Q: The target is nucleoside 2-deoxyribosyltransferase from a marine sediment metagenome.

Target sequence: MKIYVAGKWEERKDVKFLQRQLILLGHEITKDWTVDEEGEAGYPVINVVEDMWGVKSTDIYVGLFLNNHNYKGALVELGGALASRKPCYIIGHAMDSCIFIRHPLVRQVATTGEFLNEMGKG

Starting antibody Fv, numbered sequentially along each chain: VH: QVQLQQSGAELVKPGASVKISCKASGVTFGNSYINWVKQRPGKGLEWIGQIDPGNGETNYNGKFKGKATLTADKSSSTAYMQLSSLSSEDSAVYFCARNGYGHTLPVFEYWGQGTSVTVSS VL: DIQMTQTTSSLSASLGDRVTISCRASQDIFGLLNWYQQKPDGTVKLLIYYADDLASGVPSRFSGSGSGTDYSLTISNLEQEDIATYFCQQNSNSPLTFGGGTKLEIK

This is the structural model for those sequences.
């Protein structure tokens, strides 16, 4: 499947690791935003456009929300995925106060291993 | 420089309670969970649970529900663990630990020095 | 709960040796495994995260490997400062669980 993994820029090492495990399971990443800022002259506007295109082109949106950080950008991307009628996985409970976590297209899992186990089945 | 400074050793009687502190410095206290780990001699390490110091939300290892109570005081940058109804099985060294920068997954880059709790009759 | 097993509880080796410490999970943990070093004074330090990524400031003689349920930590060219107990820890599922530890001693 084609997958977009959302998260916080500061946590991009964890997102990069999750993307690698998804590739090993036979999936494809629509946009690897974890490398954007360091390979370019620091122009975040172009990265935002490409990130949203990655969300639009995915089969599945995945939000990595394990920490107590604010995931503002990733929540905007969740909104885009839901508006595009994409199935969404949310890993963790850090953003349970956001009512869109309860959207019918959202499946929430508590841990990264639970998510990866589901992605290995099919 | 991130530092986690724990309170000193405790000698307590069975049935009592004890409260251990973990003061964070060199980091924004509310940016990551504070985790607690138990180490008994010869038994290795056990994860007790974690607390979000920004809002007080907790997640416990089921083995420690009812034994450990985690709290935090943002104004003093200090997390606390209270152990109740102490028995000899609670004699251990207790660590606080925190994720490193850039980790939402539990990757404990920062550890306190440990607090020894001895329960004796 | 995921059980983490380090079958070797104690290991003796000589300076300059290459040593390997094993860790097994009771189910697939997808590389979600950390290694910690505890010095004799009780100080705990992160060595490896994500099975094979070296933590900041850790010497390159430390390396990690493995996948699925089987993981290992390798120390090449063993030094005196490597006297410690080594713990694996899975962060795949809650509760987080640790291996029983492998105590490394220098002959």
């Amino acid at each position: 499947m084609k997958i977009y993994v959302a998260g916080k820029w500061e946590e991009r090492k964890d997102v990069k690791f999750l993307q690698r495990q998804l590739i090993l399971l036979g999936h494809e990443i629509t946009k690897d935003w974890t490398v954007d800022e360091e390979g370019e002259a620091g122009y975040p506007v172009i990265n935002v456009v490409e990130d949203m295109w990655g969300v639009k082109s995915t089969d599945i949106y995945v939000g990595l929300f394990l920490n107590n950080h604010n995931y503002k950008g990733a929540l905007v991307e969740l909104g885009g995925a839901l508006a595009s009628r994409k199935p969404c996985y949310i890993i963790g409970h850090a953003m349970d106060s956001c009512i869109f976590i309860r959207h019918p297209l959202v499946r929430q899992v508590a841990t990264t291993g639970e998510f990866l186990n589901e992605m290995g089945k099919g | 420089q991130v530092q986690l400074q724990q309170s000193g050793a405790e000698l307590v009687k069975p049935g009592a309670s004890v409260k251990i502190s973990c003061k964070a410095s060199g980091v924004t206290f509310g940016n990551s969970y504070i985790n607690w780990v138990k180490q008994r001699p010869g038994k290795g390490l056990e994860w007790i649970g974690q607390i979000d110091p920004g809002n007080g939300e907790t997640n416990y290892n089921g083995k420690f529900k009812g034994k450990a109570t985690l709290t935090a005081d943002k104004s003093s940058s200090t997390a606390y663990m209270q152990l109740s109804s102490l028995s000899s099985e609670d004699s251990a060294v207790y660590f606080c630990a925190r994720n490193g920068y850039g980790h939402t997954l539990p990757v404990f880059e920062y550890w306190g020095q440990g607090t020894s709790v001895t329960v004796s009759s | 709960d995921i059980q983490m097993t380090q079958t070797t509880s104690s290991l003796s080796a000589s300076l300059g040796d290459r040593v390997t410490i094993s860790c097994r999970a009771s189910q697939d943990i997808f590389g979600l495994l950390n290694w910690y070093q505890q010095k004799p004074d009780g100080t705990v330090k992160l060595l490896i995260y994500y099975a094979d990524d070296l933590a900041s400031g850790v010497p390159s003689r430390f390396s990690g490997s493995g996948s699925g349920t089987d993981y290992s930590l390798t120390i090449s060219n063993l030094e005196q400062e490597d006297i410690a107990t080594y713990f694996c820890q899975q962060n795949s599922n809650s509760p987080l669980t640790f291996g029983g530890g492998t105590k490394l001693e220098i002959k």

No binder here has been made or tested; all structures and outcomes are predictions.

Light-chain D53, in CDR-L2, grazes target R20. Does D53Y improve, impair or maintain binding?

A: It likely maintains it. Tyrosine only brushes target F17 and R20, apparently too lightly to matter. The starting design remains the current lead.

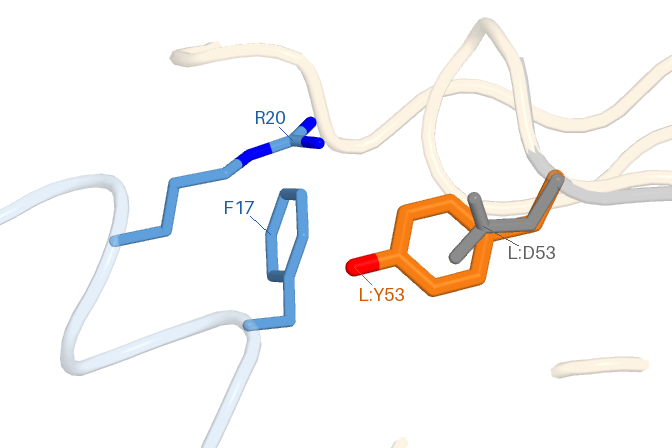
Light-chain D53Y near target F17 and R20, with the old side chain gray, the new one orange and target residues blue. Each close-up shows one of several predicted models, with close polar atoms joined by dashes; the discussion ignores those that don't recur across predictions.

Q: Light-chain N93, in CDR-L3, lightly touches target T111, G113 and E114. Is N93K a good or bad idea?

A: Bad; predicted binding drops sharply. Lysine makes no lasting contact, even with acidic E114 nearby. The shorter, neutral side chain may fit this edge better.

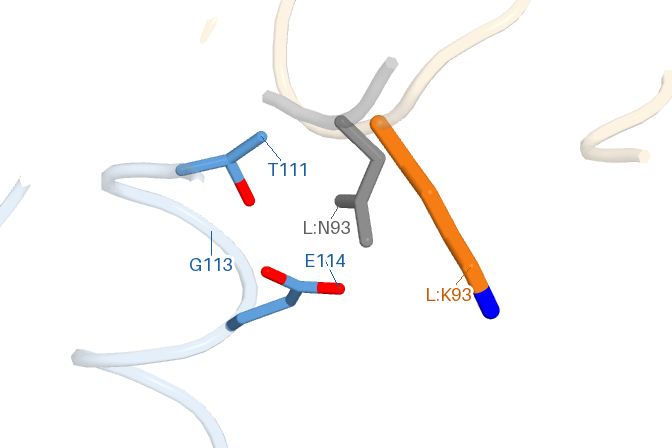
Light-chain N93K with target T111, G113 and E114.

Q: Heavy-chain G102, in CDR-H3, skims target E10, E11, K13 and D14. How would G102T change engagement?

A: It weakens the modelled engagement. Threonine stays marginal, and heavy-chain L105 stops packing on target D14. The loop may need glycine's flexibility.

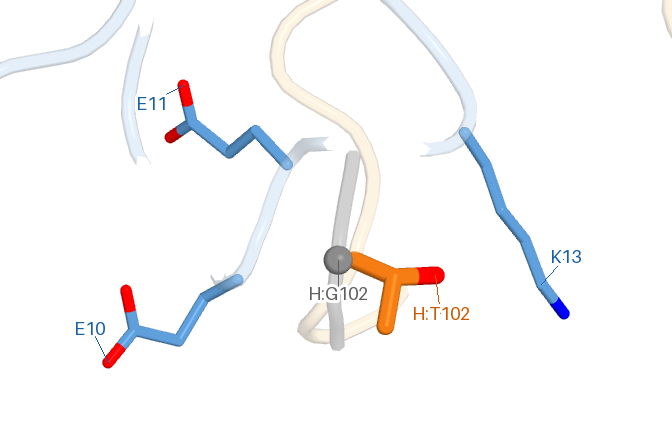
Heavy-chain G102T with target E10, E11 and K13.

Q: Heavy-chain S32, in CDR-H1, just reaches target N67. Which way does binding move with S32K?

A: Upward, in the prediction. Lysine forms a salt bridge with target E11, so its reach and positive charge probably suit this acidic loop. Heavy-chain D52 also gains a hydrogen bond to target H69, and heavy-chain Y101 settles against target E10. This mutant becomes the current lead.

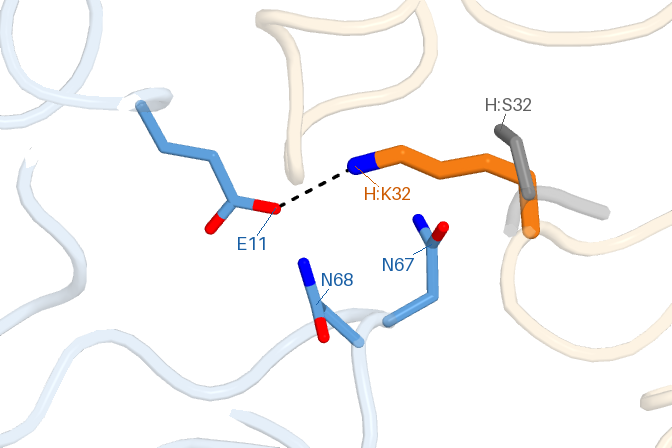
Heavy-chain S32K with target E11, N67 and N68.

Q: Neighboring heavy-chain N31 now grazes target N67 and N68. What is the expected effect of N31S?

A: It is expected to diminish binding greatly. Serine only brushes target H69, and heavy-chain D52 loses its bond to that histidine. Serine may be too short to support the surrounding contacts.

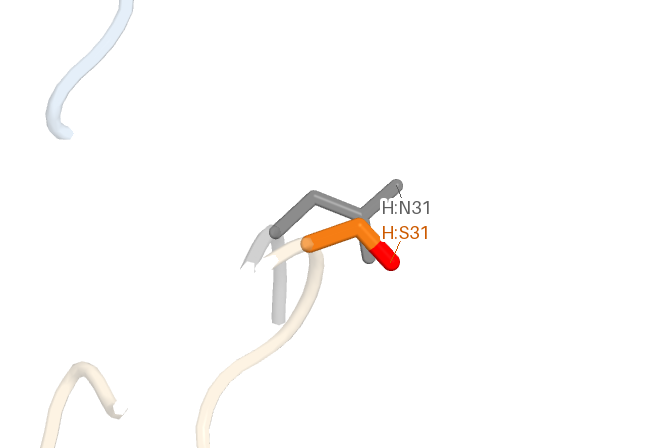
Heavy-chain N31S, with the old binder overlaid on the new pose and no target residue close enough to draw.

Q: Light-chain S92, in CDR-L3, makes backbone hydrogen bonds with target T111 and G113. Does S92V cost affinity?

A: Yes, predicted affinity falls steeply. The mutant has no reliable pose, so its contacts are unknown. A bulkier side chain may hinder the close approach of the backbones.

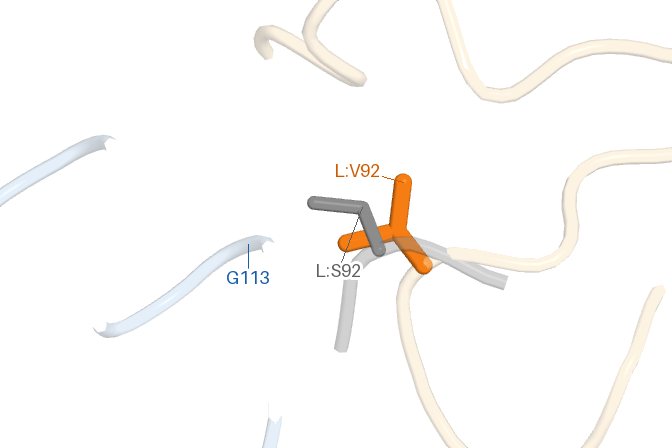
Light-chain S92V with target G113.

Q: Light-chain F30, in CDR-L1, rests against target L116 and N117, while heavy-chain N31 skims target N67 and N68. Does heavy-chain N31S + light-chain F30Y improve, impair or maintain binding?

A: It likely impairs it severely. Tyrosine keeps the packing and hydrogen-bonds to N117, but serine hardly reaches target H69, and the heavy-chain K32 salt bridge disappears. N31S is already harmful alone, so the tyrosine's share is unclear.

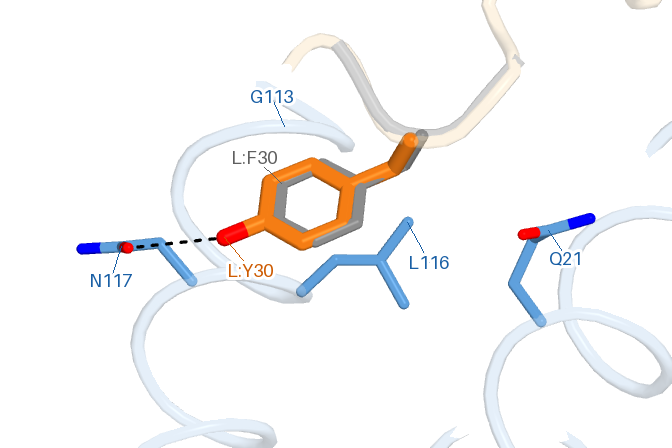
Light-chain F30Y in the double mutant, with target Q21, G113, L116 and N117.

Q: And light-chain F30Y alone, at that same contact with target L116 and N117: good or bad idea?

A: Bad; predicted binding again drops sharply. The new bond to N117 forms, but heavy-chain D52 loses its bond to target H69 and heavy-chain H103 its packing on target D14. Accommodating the hydroxyl may shift the whole antibody.

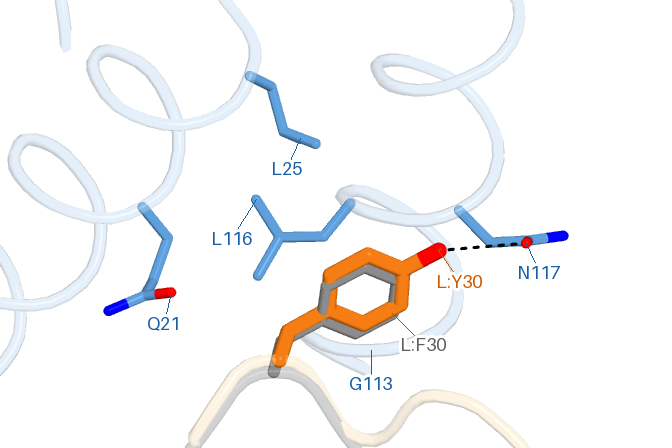
Light-chain F30Y with target Q21, L25, G113, L116 and N117.

Q: Light-chain D52, in CDR-L2, has a glancing contact with target R20. How would D52E change engagement?

A: It weakens the computed engagement. Glutamate still only grazes R20, while light-chain D53 gains a salt bridge to it. These contacts don't explain the decline.

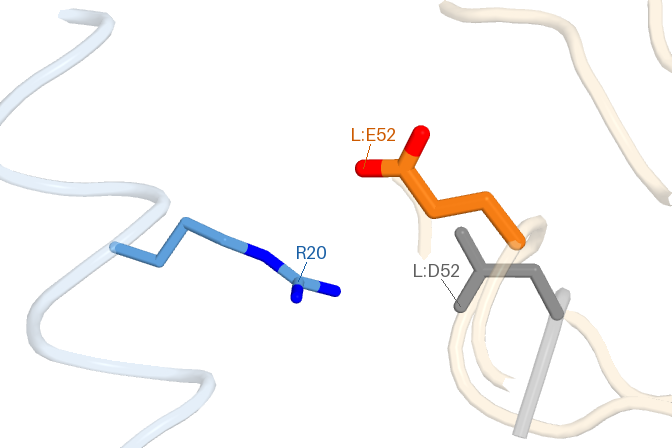
Light-chain D52E with target R20.

Q: Heavy-chain G54, in CDR-H2, has no stable contact with the target. Which way does binding move with G54Y?

A: Upward, as modelled. Tyrosine lies against target H69, plausibly giving that ring a broad surface that glycine cannot. Light-chain Y50 gains contacts with target K13, though heavy-chain Y33 and T104 lose some with target L66. This mutant, carrying heavy-chain S32K + G54Y, is now the current lead.

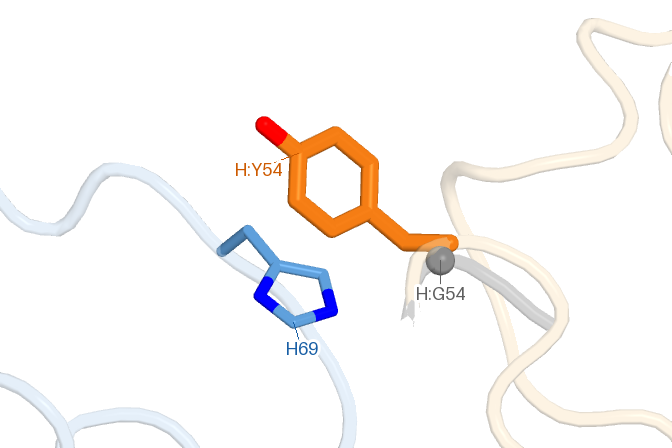
Heavy-chain G54Y with target H69.

Q: Heavy-chain L105, in CDR-H3, packs against target D14 and T112, and its backbone bonds to D14. Light-chain D52 now lacks a steady contact. What is expected of heavy-chain L105T + light-chain D52L?

A: Much weaker binding is expected. Threonine only skims target D14, L66 and T112, the new leucine finds no partner, and the heavy-chain K32 salt bridge is lost. Threonine may be too short, but either mutation could be responsible.

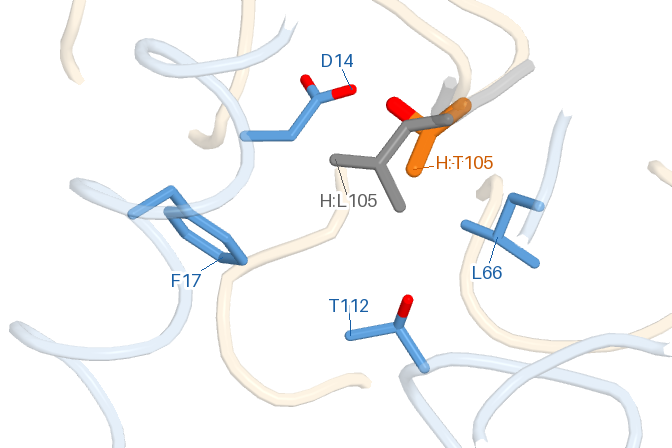
Heavy-chain L105T with target D14, F17, L66 and T112.

Q: Heavy-chain N31 brushes target N67 and N68, and heavy-chain L105 sits against target D14 and T112. If we make N31R + L105I, do we lose affinity?

A: No, predicted affinity is about the same. Arginine forms a salt bridge with target E10 and packs on N68. Isoleucine keeps the D14 contacts and trades T112 for target L64 and L66. Light-chain losses at target K13 and G113 may offset the gains. The current lead stays.

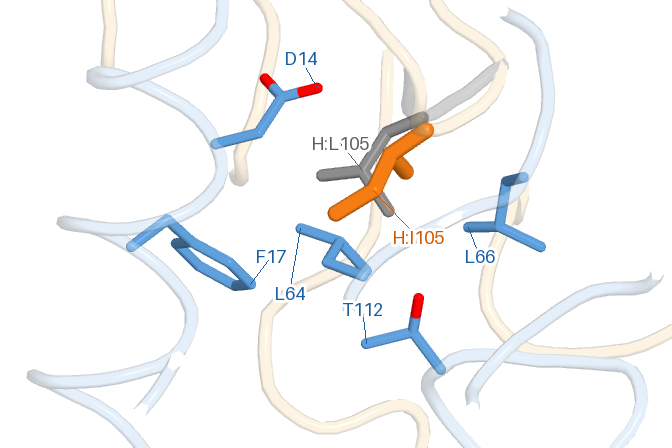
Heavy-chain L105I with target D14, F17, L64, L66 and T112.

Q: Heavy-chain P106, in CDR-H3, is at the fringe of target N67. Does P106L improve, impair or maintain binding?

A: It likely impairs it. Leucine makes the same faint contact, and light-chain Y50 loses its bond to the target K13 backbone. Proline's rigidity may help shape the loop.

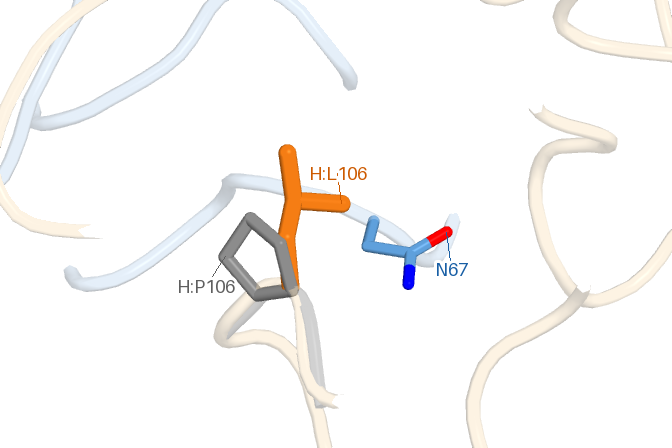
Heavy-chain P106L with target N67.

Q: Light-chain G31, in CDR-L1, grazes target F17. Is G31D a good or bad idea?

A: Bad; predicted binding falls a long way. Aspartate presses against F17, while heavy-chain D52 and Y54 lose contacts with target H69. A carboxylate is a poor partner for a phenyl ring and may displace the antibody.

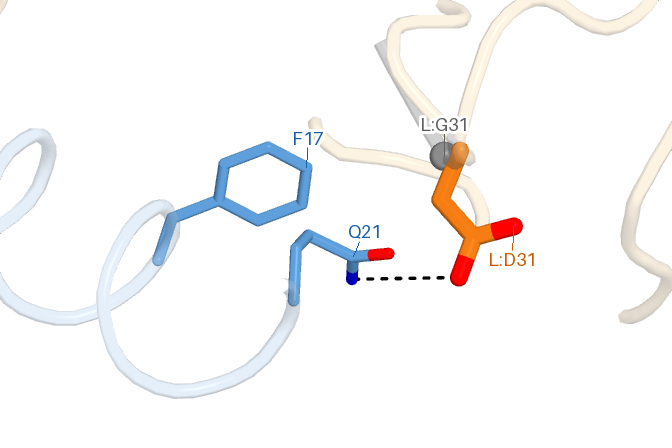
Light-chain G31D with target F17 and Q21.

Q: Heavy-chain Y33, in CDR-H1, leans on target N67, and heavy-chain L105 on target D14 and T112. How would Y33H + L105E change engagement?

A: It strengthens the predicted engagement. Histidine keeps the N67 packing and adds a backbone hydrogen bond, and heavy-chain K32 also engages N67. Glutamate retains the D14 and T112 contacts, packs on target L66 and hydrogen-bonds to T112. Its long side chain with a polar tip may suit this mixed surface, though neither mutation can be credited alone. Despite light-chain Y50 losing its K13 contacts, this becomes the current lead.

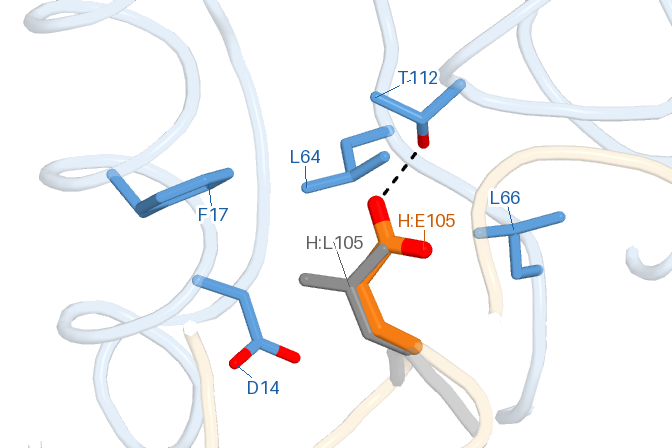
Heavy-chain L105E with target D14, F17, L64, L66 and T112.

Q: Heavy-chain D52, in CDR-H2, hydrogen-bonds to and packs against target H69. Light-chain F30 covers target G113, L116 and N117. Which way does binding move with heavy-chain D52N + light-chain F30G?

A: Far downward in the prediction, with no dependable pose to inspect. Removing a charge and an aromatic ring could loosen both ends of the interface, but their effects can't be separated.

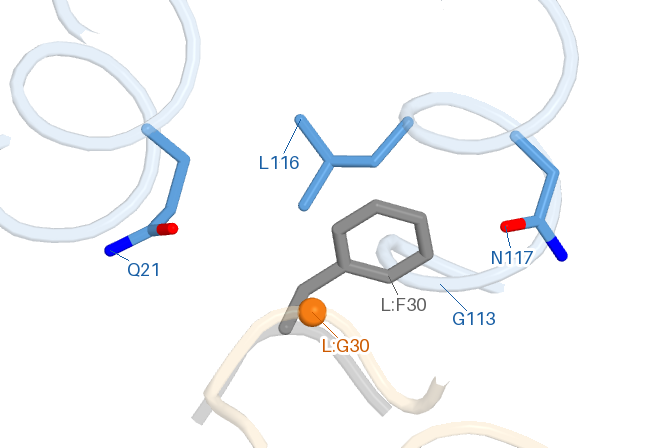
Light-chain F30G with target Q21, G113, L116 and N117.

Q: Light-chain D53 grazes target R20, and the light-chain S92 backbone bonds to target T111 and G113. What is expected of D53Q + S92L?

A: Binding is expected to diminish greatly. Glutamine has no steady contact. Leucine keeps the G113 bond and packs there but loses the T111 bond, while light-chain F30 comes away from G113 and target N117. Crowding at position 92 would fit the S92V result, though D53Q may contribute.

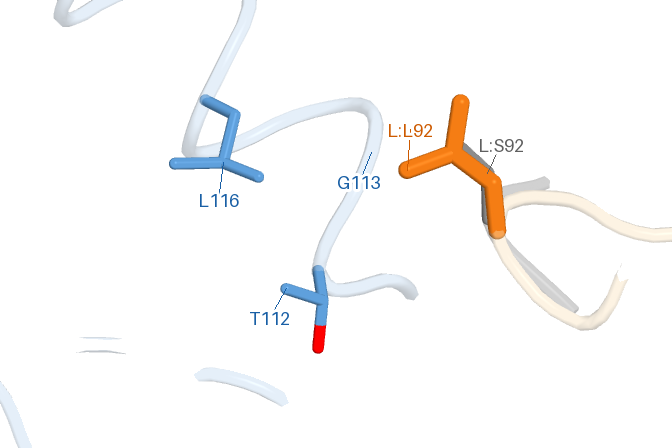
Light-chain S92L with target T112, G113 and L116.

Q: Which design is best overall?

A: The one carrying heavy-chain S32K + Y33H + G54Y + L105E, with the light chain unchanged. It is predicted to bind far better than the start, with a confidently modelled interface.

Final sequence: VH: QVQLQQSGAELVKPGASVKISCKASGVTFGNKHINWVKQRPGKGLEWIGQIDPYNGETNYNGKFKGKATLTADKSSSTAYMQLSSLSSEDSAVYFCARNGYGHTEPVFEYWGQGTSVTVSS VL: DIQMTQTTSSLSASLGDRVTISCRASQDIFGLLNWYQQKPDGTVKLLIYYADDLASGVPSRFSGSGSGTDYSLTISNLEQEDIATYFCQQNSNSPLTFGGGTKLEIK

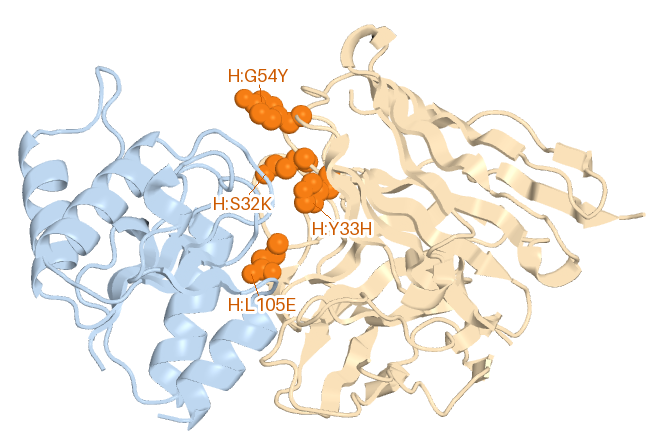
The final complex, with the target pale blue, the binder pale orange and the mutated side chains as orange spheres.

Q: What does this target want from a binder?

A: The predictions favor a polar CDR-H3 core. Heavy-chain H103, T104 and E105 all hydrogen-bond to target D14, with T104 also bonding to target L66, N67 and Y71, and E105 to target T112. Around it, they favor a positive charge at heavy-chain 32 for target E11, histidine at heavy-chain 33 against N67 (seen only with E105), and heavy-chain D52 plus an aromatic residue at 54 for target H69. Heavy-chain Y101 covers target E10.

On the light chain, they favor hydrophobic F30 against target G113, L116 and N117, L32 and Y50 against target F17, and a small serine at 92 that lets the backbone bond to target T111 and G113.

They disfavor a hydroxyl on light-chain F30, bulk at light-chain 92, and the substitutions tried at light-chain G31, D52 and N93 and heavy-chain G102 and P106, as well as serine at heavy-chain 31. Lightly touching residues can still matter, and a new hydrogen bond or salt bridge does not guarantee better predicted binding.